# An antibody Fv against a DUF960 family protein

A tyrosine closes the chain of the target, a DUF960 family protein from Turicibacter sanguinis, placing an aromatic ring directly after a pair of glutamates. The antibody's light chain faces this acidic tail, while its heavy chain meets a helical stretch near the target's N-terminus.

Target sequence: MKRYLTSGVNEKVPIQIQLFCWNEYDKCNQNQESDYLHIFRIEAIQEVVGYKLNIIHEQEQPLYSCSHQINWNSLIDVDKIYIIKQDDYEIMLLAEEY

Starting Fv: VH: EVQLQESGPSLVKPSQTLSLTCSVTGDTSSISDVSWIRKFPGNKLEYMGYINYSGRIYYHPSLKSRISITRDTSKNQYYLQLNSVTTEDTATYYCASNSLGVWGAGTTVTVSS VL: DIVLTQSPATLSVTPGDSVSLSCRASQSIFRVLHWYQQKSHESPRLLIKYAKKLMSGIPSRFSGSGSGTDFTLSINSVETEDFGMYFCQQSLLYPLTFGGGTKLEIK

Predicted starting complex, target first:
């Protein structure tokens, strides 16, 4: 299964966040039935020094939601990312691209 | 606001290397990527490749063996090198920020003996 | 590669007419379709991003619609400065690809 990302993801989503979302998508697929659409909501939590990101991985069928926090040291201007599974490829894209 | 401007030779002989520079001025911190695109006679546009803010590079498969895209972030300059050119490489060459939708004015390069 | 087919190749109109320009993709590209205008001796100008998002500074007579494989750029009441070339471009999959363009010209 080939994996792609859009130019929007390439331009706006840090590689560390991309890899995290792919990894959570993969874990989810291994342990349960996977939907064709996976949603990653990104919430910044301001700390005394830097930020934490709360990343919420969701799908609708079957219903699934899992939250993760990661340390982060800059602002991020992306709040929602999708991974879409197609017949012969998987693609990460921005919500505004869907 | 950001501006991009291409520079380089307008005439290159077959088998030589085409070298172009993209200079970025204005709000240079808003640039997350620079792409190279060319427009052939007859108005066909071809996406050649990019370099993004992290230094990641993509090349069009048909050009991969002879293209190089690099940058000097301290000068806000981006470079295109195309080796072993033929007359089929005659085109107007643009640099662009795909995310901002901002293109340079373009520079016309003719490959001729 | 994703092929974008624009039609018509040329559209001749009188100022004040309303027009629609078509772009069809060879596979679904969701909303990852952008519209550019290029006038003679000028750089391309981004009009519409993500099928429908009108860029800042672009007149409201321009609008975009569509998703999947069929996309339309509409110009309500064409003005004399609107004549030129219009390209669609997809950015879903590399290599990024462009349509062949539609020339909007005065009748």
């Amino acid at each position: 299964m080939k994996r792609y990302l859009t130019s929007g993801v390439n331009e706006k989503v840090p590689i560390q966040i991309q890899l995290f979302c792919w990894n959570e998508y993969d874990k989810c697929n291994q342990n349960q039935e996977s939907d064709y659409l996976h949603i990653f909501r990104i919430e910044a939590i301001q700390e005394v020094v830097g930020y934490k990101l709360n990343i919420i991985h969701e799908q609708e069928q079957p219903l699934y939601s899992c939250s993760h926090q990661i340390n982060w040291n800059s602002l991020i201007d992306v709040d929602k990312i999708y991974i879409i599974k197609q017949d012969d490829y998987e693609i990460m894209l921005l919500a505004e691209e869907y | 606001e950001v501006q991009l401007q291409e520079s380089g030779p307008s005439l290159v002989k077959p088998s030589q290397t085409l070298s172009l520079t993209c200079s970025v001025t204005g709000d240079t911190s808003s640039i997350s990527d620079v792409s190279w695109i060319r427009k052939f006679p007859g108005n066909k546009l071809e996406y050649m490749g990019y370099i993004n803010y992290s230094g990641r590079i993509y090349y069009h498969p048909s050009l991969k063996s002879r293209i190089s895209i690099t940058r000097d972030t301290s000068k806000n300059q981006y470079y295109l090198q195309l080796n072993s050119v033929t007359t089929e490489d005659t085109a107007t060459y643009y640099c662009a920020s795909n995310s901002l939708g901002v293109w340079g004015a373009g520079t016309t390069v003719t490959v001729s003996s | 590669d994703i092929v974008l087919t624009q039609s018509p190749a040329t559209l001749s109109v009188t100022p004040g007419d309303s027009v629609s320009l078509s772009c069809r993709a060879s596979q679904s590209i969701f909303r990852v379709l952008h519209w550019y205008q290029q006038k003679s001796h000028e750089s391309p100008r981004l009009l519409i991003k993500y099928a429908k998002k009108l860029m800042s500074g672009i007149p409201s007579r321009f609008s975009g619609s569509g998703s999947g494989t069929d996309f339309t750029l509409s110009i309500n009441s064409v003005e004399t400065e609107d004549f030129g070339m219009y390209f669609c471009q997809q950015s879903l999959l590399y290599p990024l690809t462009f349509g062949g363009g539609t020339k909007l010209e005065i009748k």

All structures here are predicted, and every effect comes from a computed assessment of the interface rather than a measurement. Residues are numbered sequentially along each chain, not by an antibody convention. Each variant is made from, and compared with, the best design so far, called the reference.

## The target's glutamates

Light-chain Tyr50→Trp leaves predicted binding essentially unchanged. This CDR-L2 tyrosine lies against target Glu96 and Glu97, and the larger indole does the same. The extra ring surface seems to add nothing, so tyrosine stays.

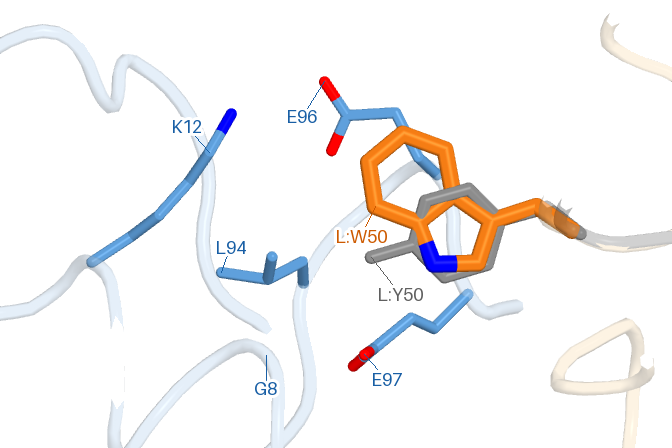
Light-chain Tyr50→Trp near target Glu96 and Glu97, with the old side chain gray, the new one orange and target residues blue. Throughout, dashed lines are the polar contacts of just the one model drawn; a bond that most other predictions lack is treated as absent in the text.

With light-chain Tyr50→Lys, predicted binding is reduced. Lysine looks like a natural partner for the glutamates that the ring touches, but the variant cannot be placed reliably on the target. Possibly nonpolar packing matters more here than complementary charge.

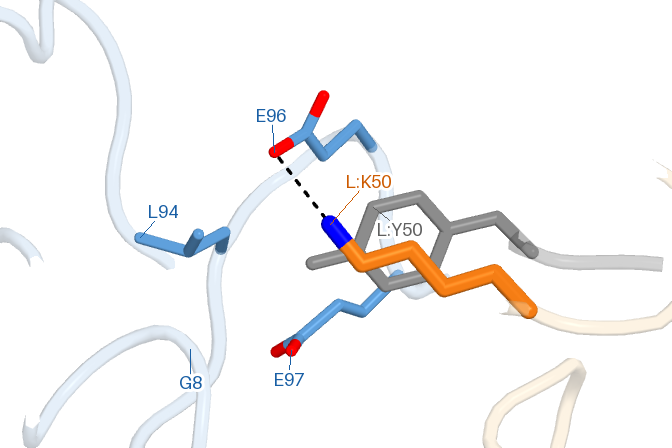
Light-chain Tyr50→Lys beside target Leu94, Glu96 and Glu97.

Heavy-chain Ser99→Lys, in CDR-H3, is also expected to reduce affinity. The serine rests on target Glu11 and forms a hydrogen bond with it through backbone. The lysine variant yields no trustworthy binding geometry, so the contacts leave the loss unexplained.

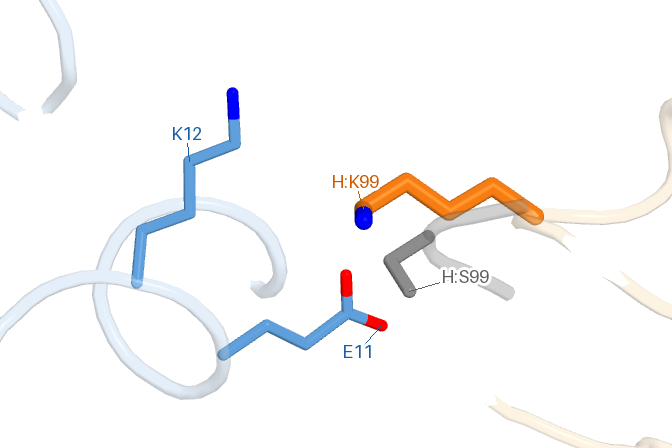
Heavy-chain Ser99→Lys with target Glu11 and Lys12.

Light-chain Arg31→Pro sharply reduces predicted binding. This CDR-L1 arginine makes a main-chain hydrogen bond with the backbone of target Glu97, bonds to the backbone of Tyr98 and lies against that terminal residue. The proline complex is too uncertain to read, but proline lacks an amide hydrogen and restricts the loop, which plausibly disrupts the backbone pairing.

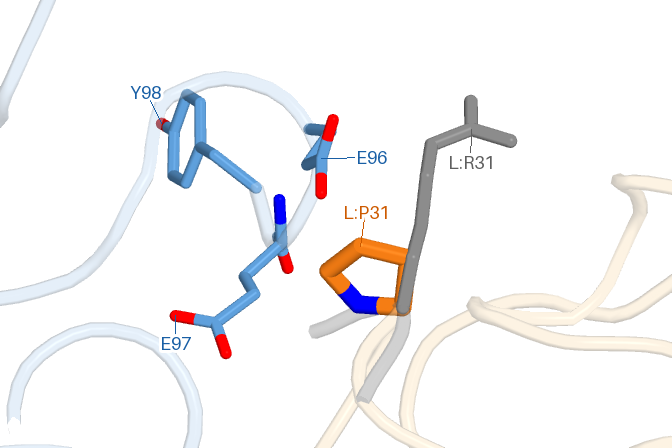
Light-chain Arg31→Pro, laid onto the earlier design's pose, near target Glu96, Glu97 and Tyr98.

Next door, light-chain Val32→Thr is expected to enhance affinity. Both side chains sit against target Glu97. Threonine keeps valine's branched shape while exchanging a methyl for a hydroxyl, which may suit a charged neighbour better, although no new hydrogen bond appears. This variant becomes the reference.

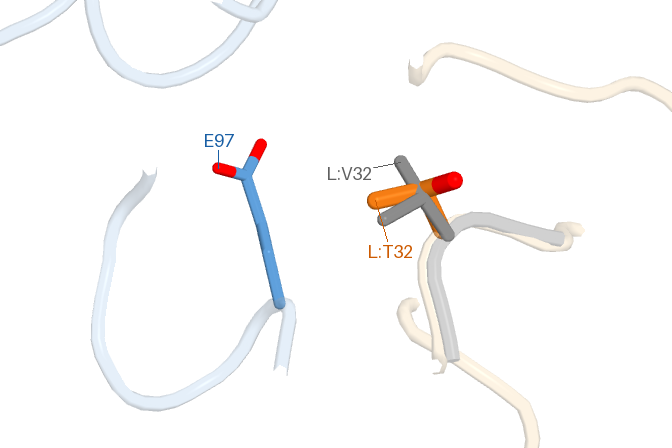
Light-chain Val32→Thr beside target Glu97.

Light-chain Tyr50→Ile/Leu96→Trp improves predicted binding, and both mutations are carried forward. Isoleucine takes over the contact with target Glu96 and Glu97, while tryptophan, in CDR-L3, replaces leucine against target Ser7.

The new interactions appear elsewhere. Light-chain Lys49 and Lys53 form salt bridges with target Glu11 and Glu96, respectively, and heavy-chain Tyr53 bonds to the backbone of target Val13. Meanwhile, heavy-chain Asn98 loses its hydrogen bonds to target Ser7 and Glu11, and heavy-chain Asp33 no longer presses against the like-charged Glu11. The Fv appears to settle differently, though this variant alone cannot assign the gain to either mutation.

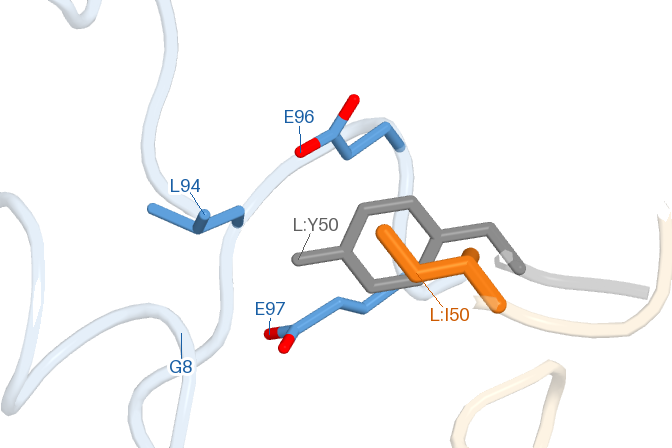
Light-chain Tyr50→Ile with target Gly8, Leu94, Glu96 and Glu97.

The reversion, light-chain Ile50→Tyr, is expected to reduce affinity greatly. Isoleucine's fit against target Glu96 and Glu97 gives way to a complex with no dependable arrangement. Tyrosine is acceptable alongside light-chain Leu96, so the positions seem coupled: with Trp96 present, the interface may need the smaller residue at 50.

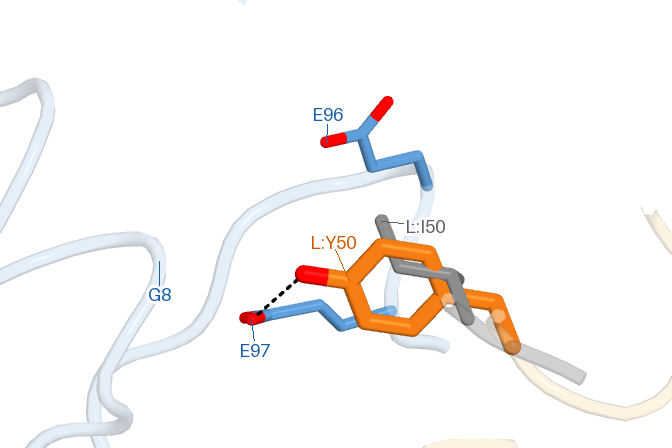
Light-chain Ile50→Tyr near target Gly8, Glu96 and Glu97.

Light-chain Arg31→Lys makes little difference to predicted binding. Lysine keeps the backbone pairing with target Glu97 and the packing against Glu97 and Tyr98, but drops the hydrogen bond to the Tyr98 backbone. That bond therefore looks dispensable, consistent with proline's problem lying in the main chain. The reference retains arginine.

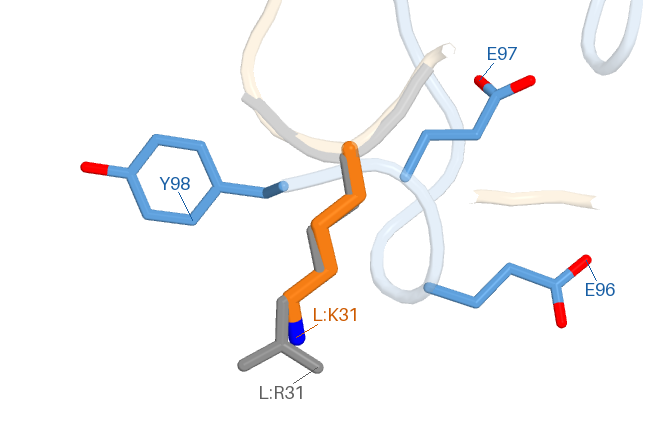
Light-chain Arg31→Lys alongside target Glu96, Glu97 and Tyr98.

## Around target Ser7

Predicted binding falls with light-chain Ser91→His. This CDR-L3 serine holds target Ser7 through backbone pairing and further hydrogen bonding. Histidine preserves these and adds packing against target Ser7 and Glu97, but the salt bridge from light-chain Lys49 to target Glu11 disappears. The ring may be wedging the partners out of their preferred alignment.

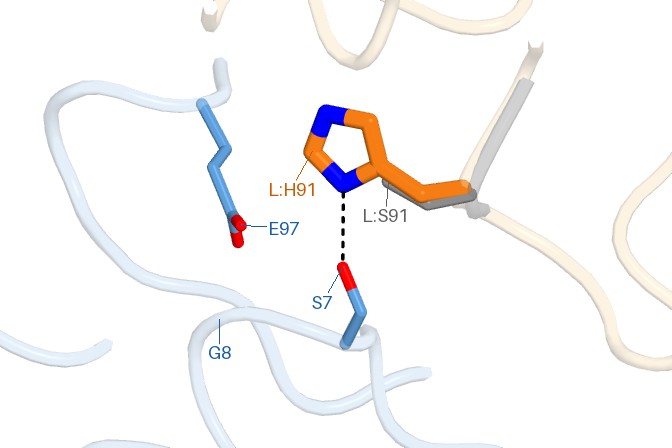
Light-chain Ser91→His with target Ser7, Gly8 and Glu97.

Light-chain Ser91→Asn brings a large reduction in expected affinity. Asparagine still hydrogen-bonds to target Ser7, but the backbone pairing is gone, as is the bond from heavy-chain Tyr53 to target Val13. A new contact between light-chain Tyr94 and target Tyr4 does not compensate. Both replacements suggest that serine suits this spot because it is small, and it stays.

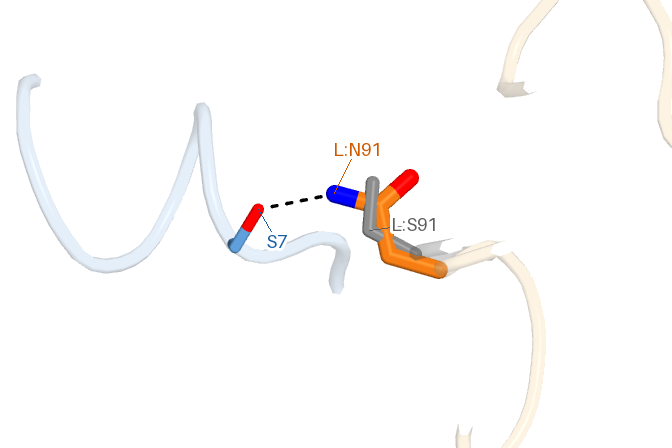
Light-chain Ser91→Asn next to target Ser7.

## The heavy-chain edge and the hydrophobic patch

Heavy-chain Tyr53→Ser leaves predicted binding about where it is. The CDR-H2 tyrosine hydrogen-bonds to the backbone of target Val13 and Ile15, whereas the shorter serine makes no persistent contact. Those bonds apparently contribute little, perhaps because water serves equally well. The mutation is not kept.

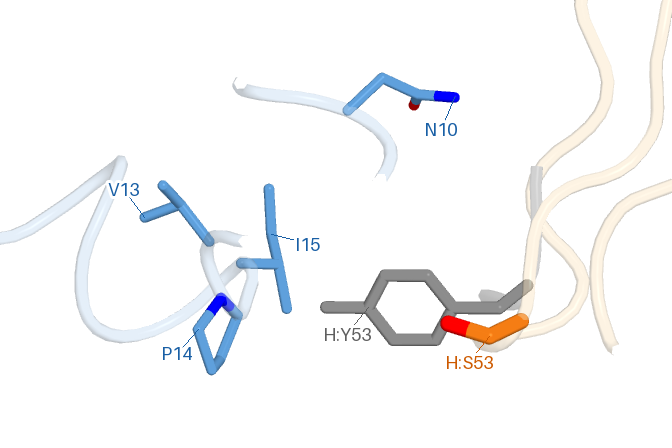
Heavy-chain Tyr53→Ser near target Val13, Pro14 and Ile15.

For light-chain Phe30→Arg, the predicted loss of affinity is large. The CDR-L1 phenylalanine covers a hydrophobic patch formed by target Ile84, Leu93 and Tyr98. Arginine reaches Ile84 and Tyr98 but misses Leu93, and light-chain Lys53 loses its salt bridge to target Glu96. A flexible, charged side chain is probably a poor substitute for the ring, even so near an acidic tail.

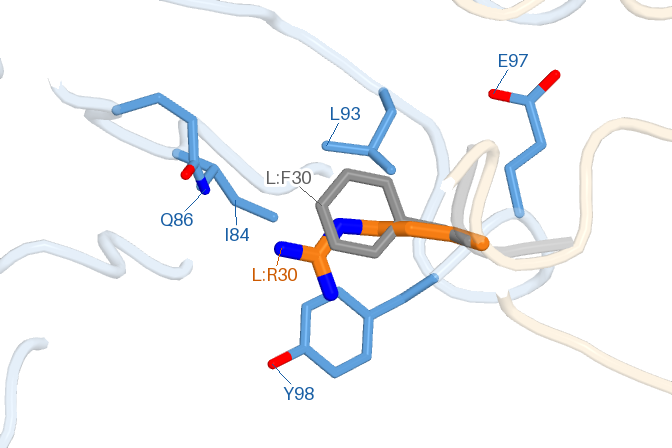
Light-chain Phe30→Arg among target Ile84, Leu93 and Tyr98.

Heavy-chain Ile57→Thr has no appreciable effect on predicted binding and is not adopted. Neither residue engages the target consistently from this CDR-H2 position. Heavy-chain Tyr50 loses its hydrogen bond to target Asn10, evidently at little cost.

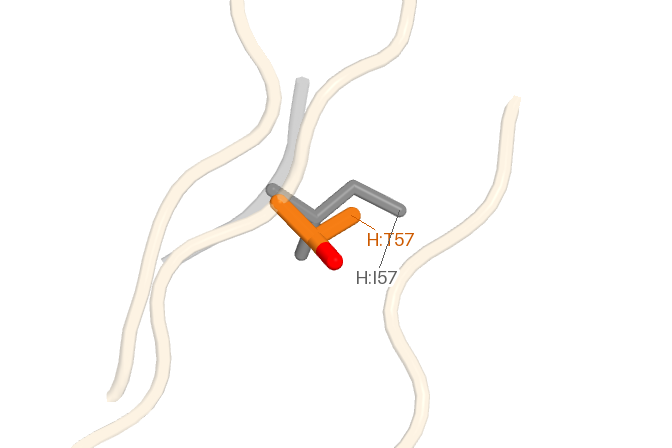
Heavy-chain Ile57→Thr, with no target residue close enough to be drawn.

Expected affinity is likewise about the same with heavy-chain Tyr58→Arg/Ser99→Arg. In CDR-H2, Tyr58 only grazes target Leu5 and Asn10, and its replacement finds no lasting partner. Arg99 remains against target Glu11 and adds a salt bridge to Asp77, so a long, positive side chain can fit here, despite the earlier lysine result.

However, heavy-chain Tyr50 loses its bond to target Asn10, and light-chain Phe30 slips off target Leu93. Gains and losses may cancel, but the mutations' separate effects are unknown. Neither is retained.

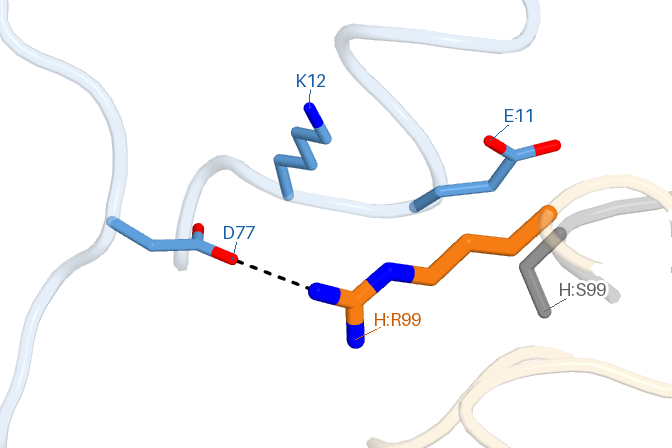
Heavy-chain Ser99→Arg with target Glu11, Lys12 and Asp77.

## The light-chain loops by target Tyr4 and Tyr98

Light-chain Tyr94→Trp greatly improves predicted binding and becomes the reference. In the starting design this CDR-L3 tyrosine contacts target Ser7 and Asn10, but by now it only brushes Tyr4, as does the tryptophan. Direct contacts therefore do not explain the gain. Elsewhere, heavy-chain Tyr58 now packs against target Asn10 and hydrogen-bonds to it, while heavy-chain Tyr50 gives up its own bond. The indole may act indirectly, by repositioning heavy-chain side chains.

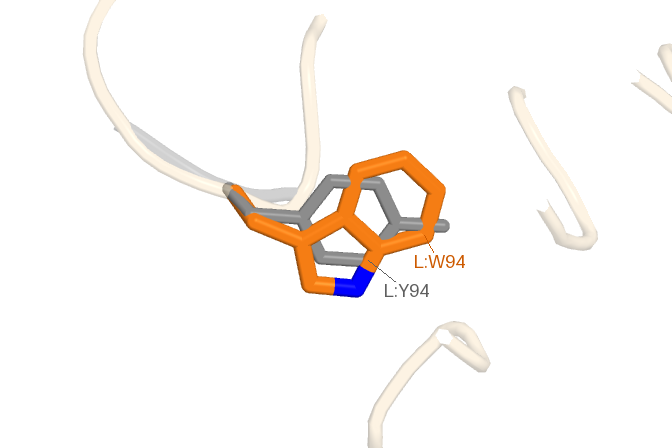
Light-chain Tyr94→Trp, with no target residue near enough to be shown.

Light-chain Arg31→Trp/Trp94→Ile is expected to reduce affinity severely. The mutations replace both the arginine holding target Glu97 and Tyr98 and the indole near target Tyr4, and no reliable complex emerges. Either change, or both, could be responsible, and the reference stands.

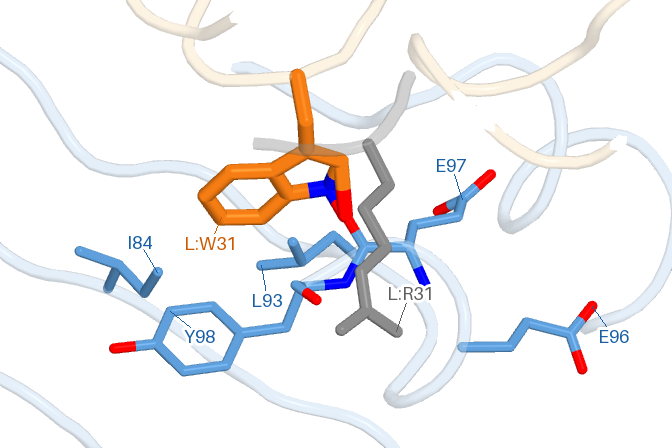
Light-chain Arg31→Trp near target Ile84, Leu93, Glu97 and Tyr98.

## The interface as a whole

The best design carries light-chain Val32→Thr/Tyr50→Ile/Tyr94→Trp/Leu96→Trp and an unchanged heavy chain. Its interface is modelled with confidence, and its predicted binding is far better than that of the starting Fv.

Final Fv: VH: EVQLQESGPSLVKPSQTLSLTCSVTGDTSSISDVSWIRKFPGNKLEYMGYINYSGRIYYHPSLKSRISITRDTSKNQYYLQLNSVTTEDTATYYCASNSLGVWGAGTTVTVSS VL: DIVLTQSPATLSVTPGDSVSLSCRASQSIFRTLHWYQQKSHESPRLLIKIAKKLMSGIPSRFSGSGSGTDFTLSINSVETEDFGMYFCQQSLLWPWTFGGGTKLEIK

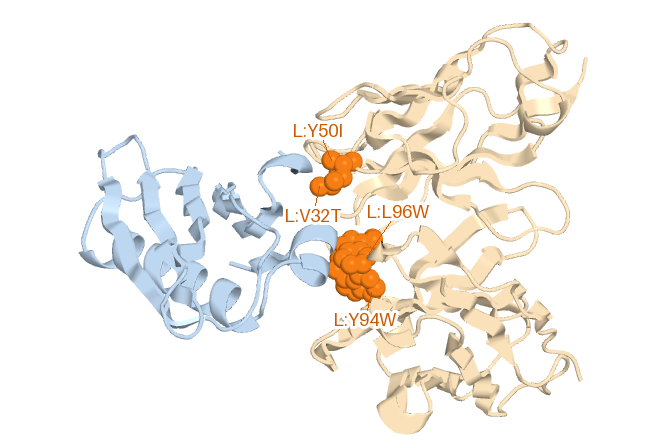
The final complex, with the target pale blue, the binder pale orange and side chains that differ from the start as orange spheres.

At the target's C-terminal end, the predictions favor a hydrophobic ring at light-chain 30, covering target Ile84, Leu93 and Tyr98. They accept arginine or lysine at light-chain 31, with its backbone paired to target Glu97, and prefer threonine to valine at 32. Light-chain Lys49 and Lys53 supply the countercharges for target Glu11 and Glu96.

Around target Ser7, they favor a small serine at light-chain 91, and tryptophan at 96 together with isoleucine at 50. Tryptophan is strongly preferred at light-chain 94, where it accompanies an arrangement of heavy-chain Tyr50, Asn52 and Tyr58 around target Asn10. Heavy-chain 53 and 57 look more forgiving.

On the light chain, the predictions argue against arginine at 30, proline at 31, larger side chains at 91, lysine at 50, and Tyr50 combined with Trp96. Although the site is acidic, none of the variants that add positive charge is expected to enhance affinity.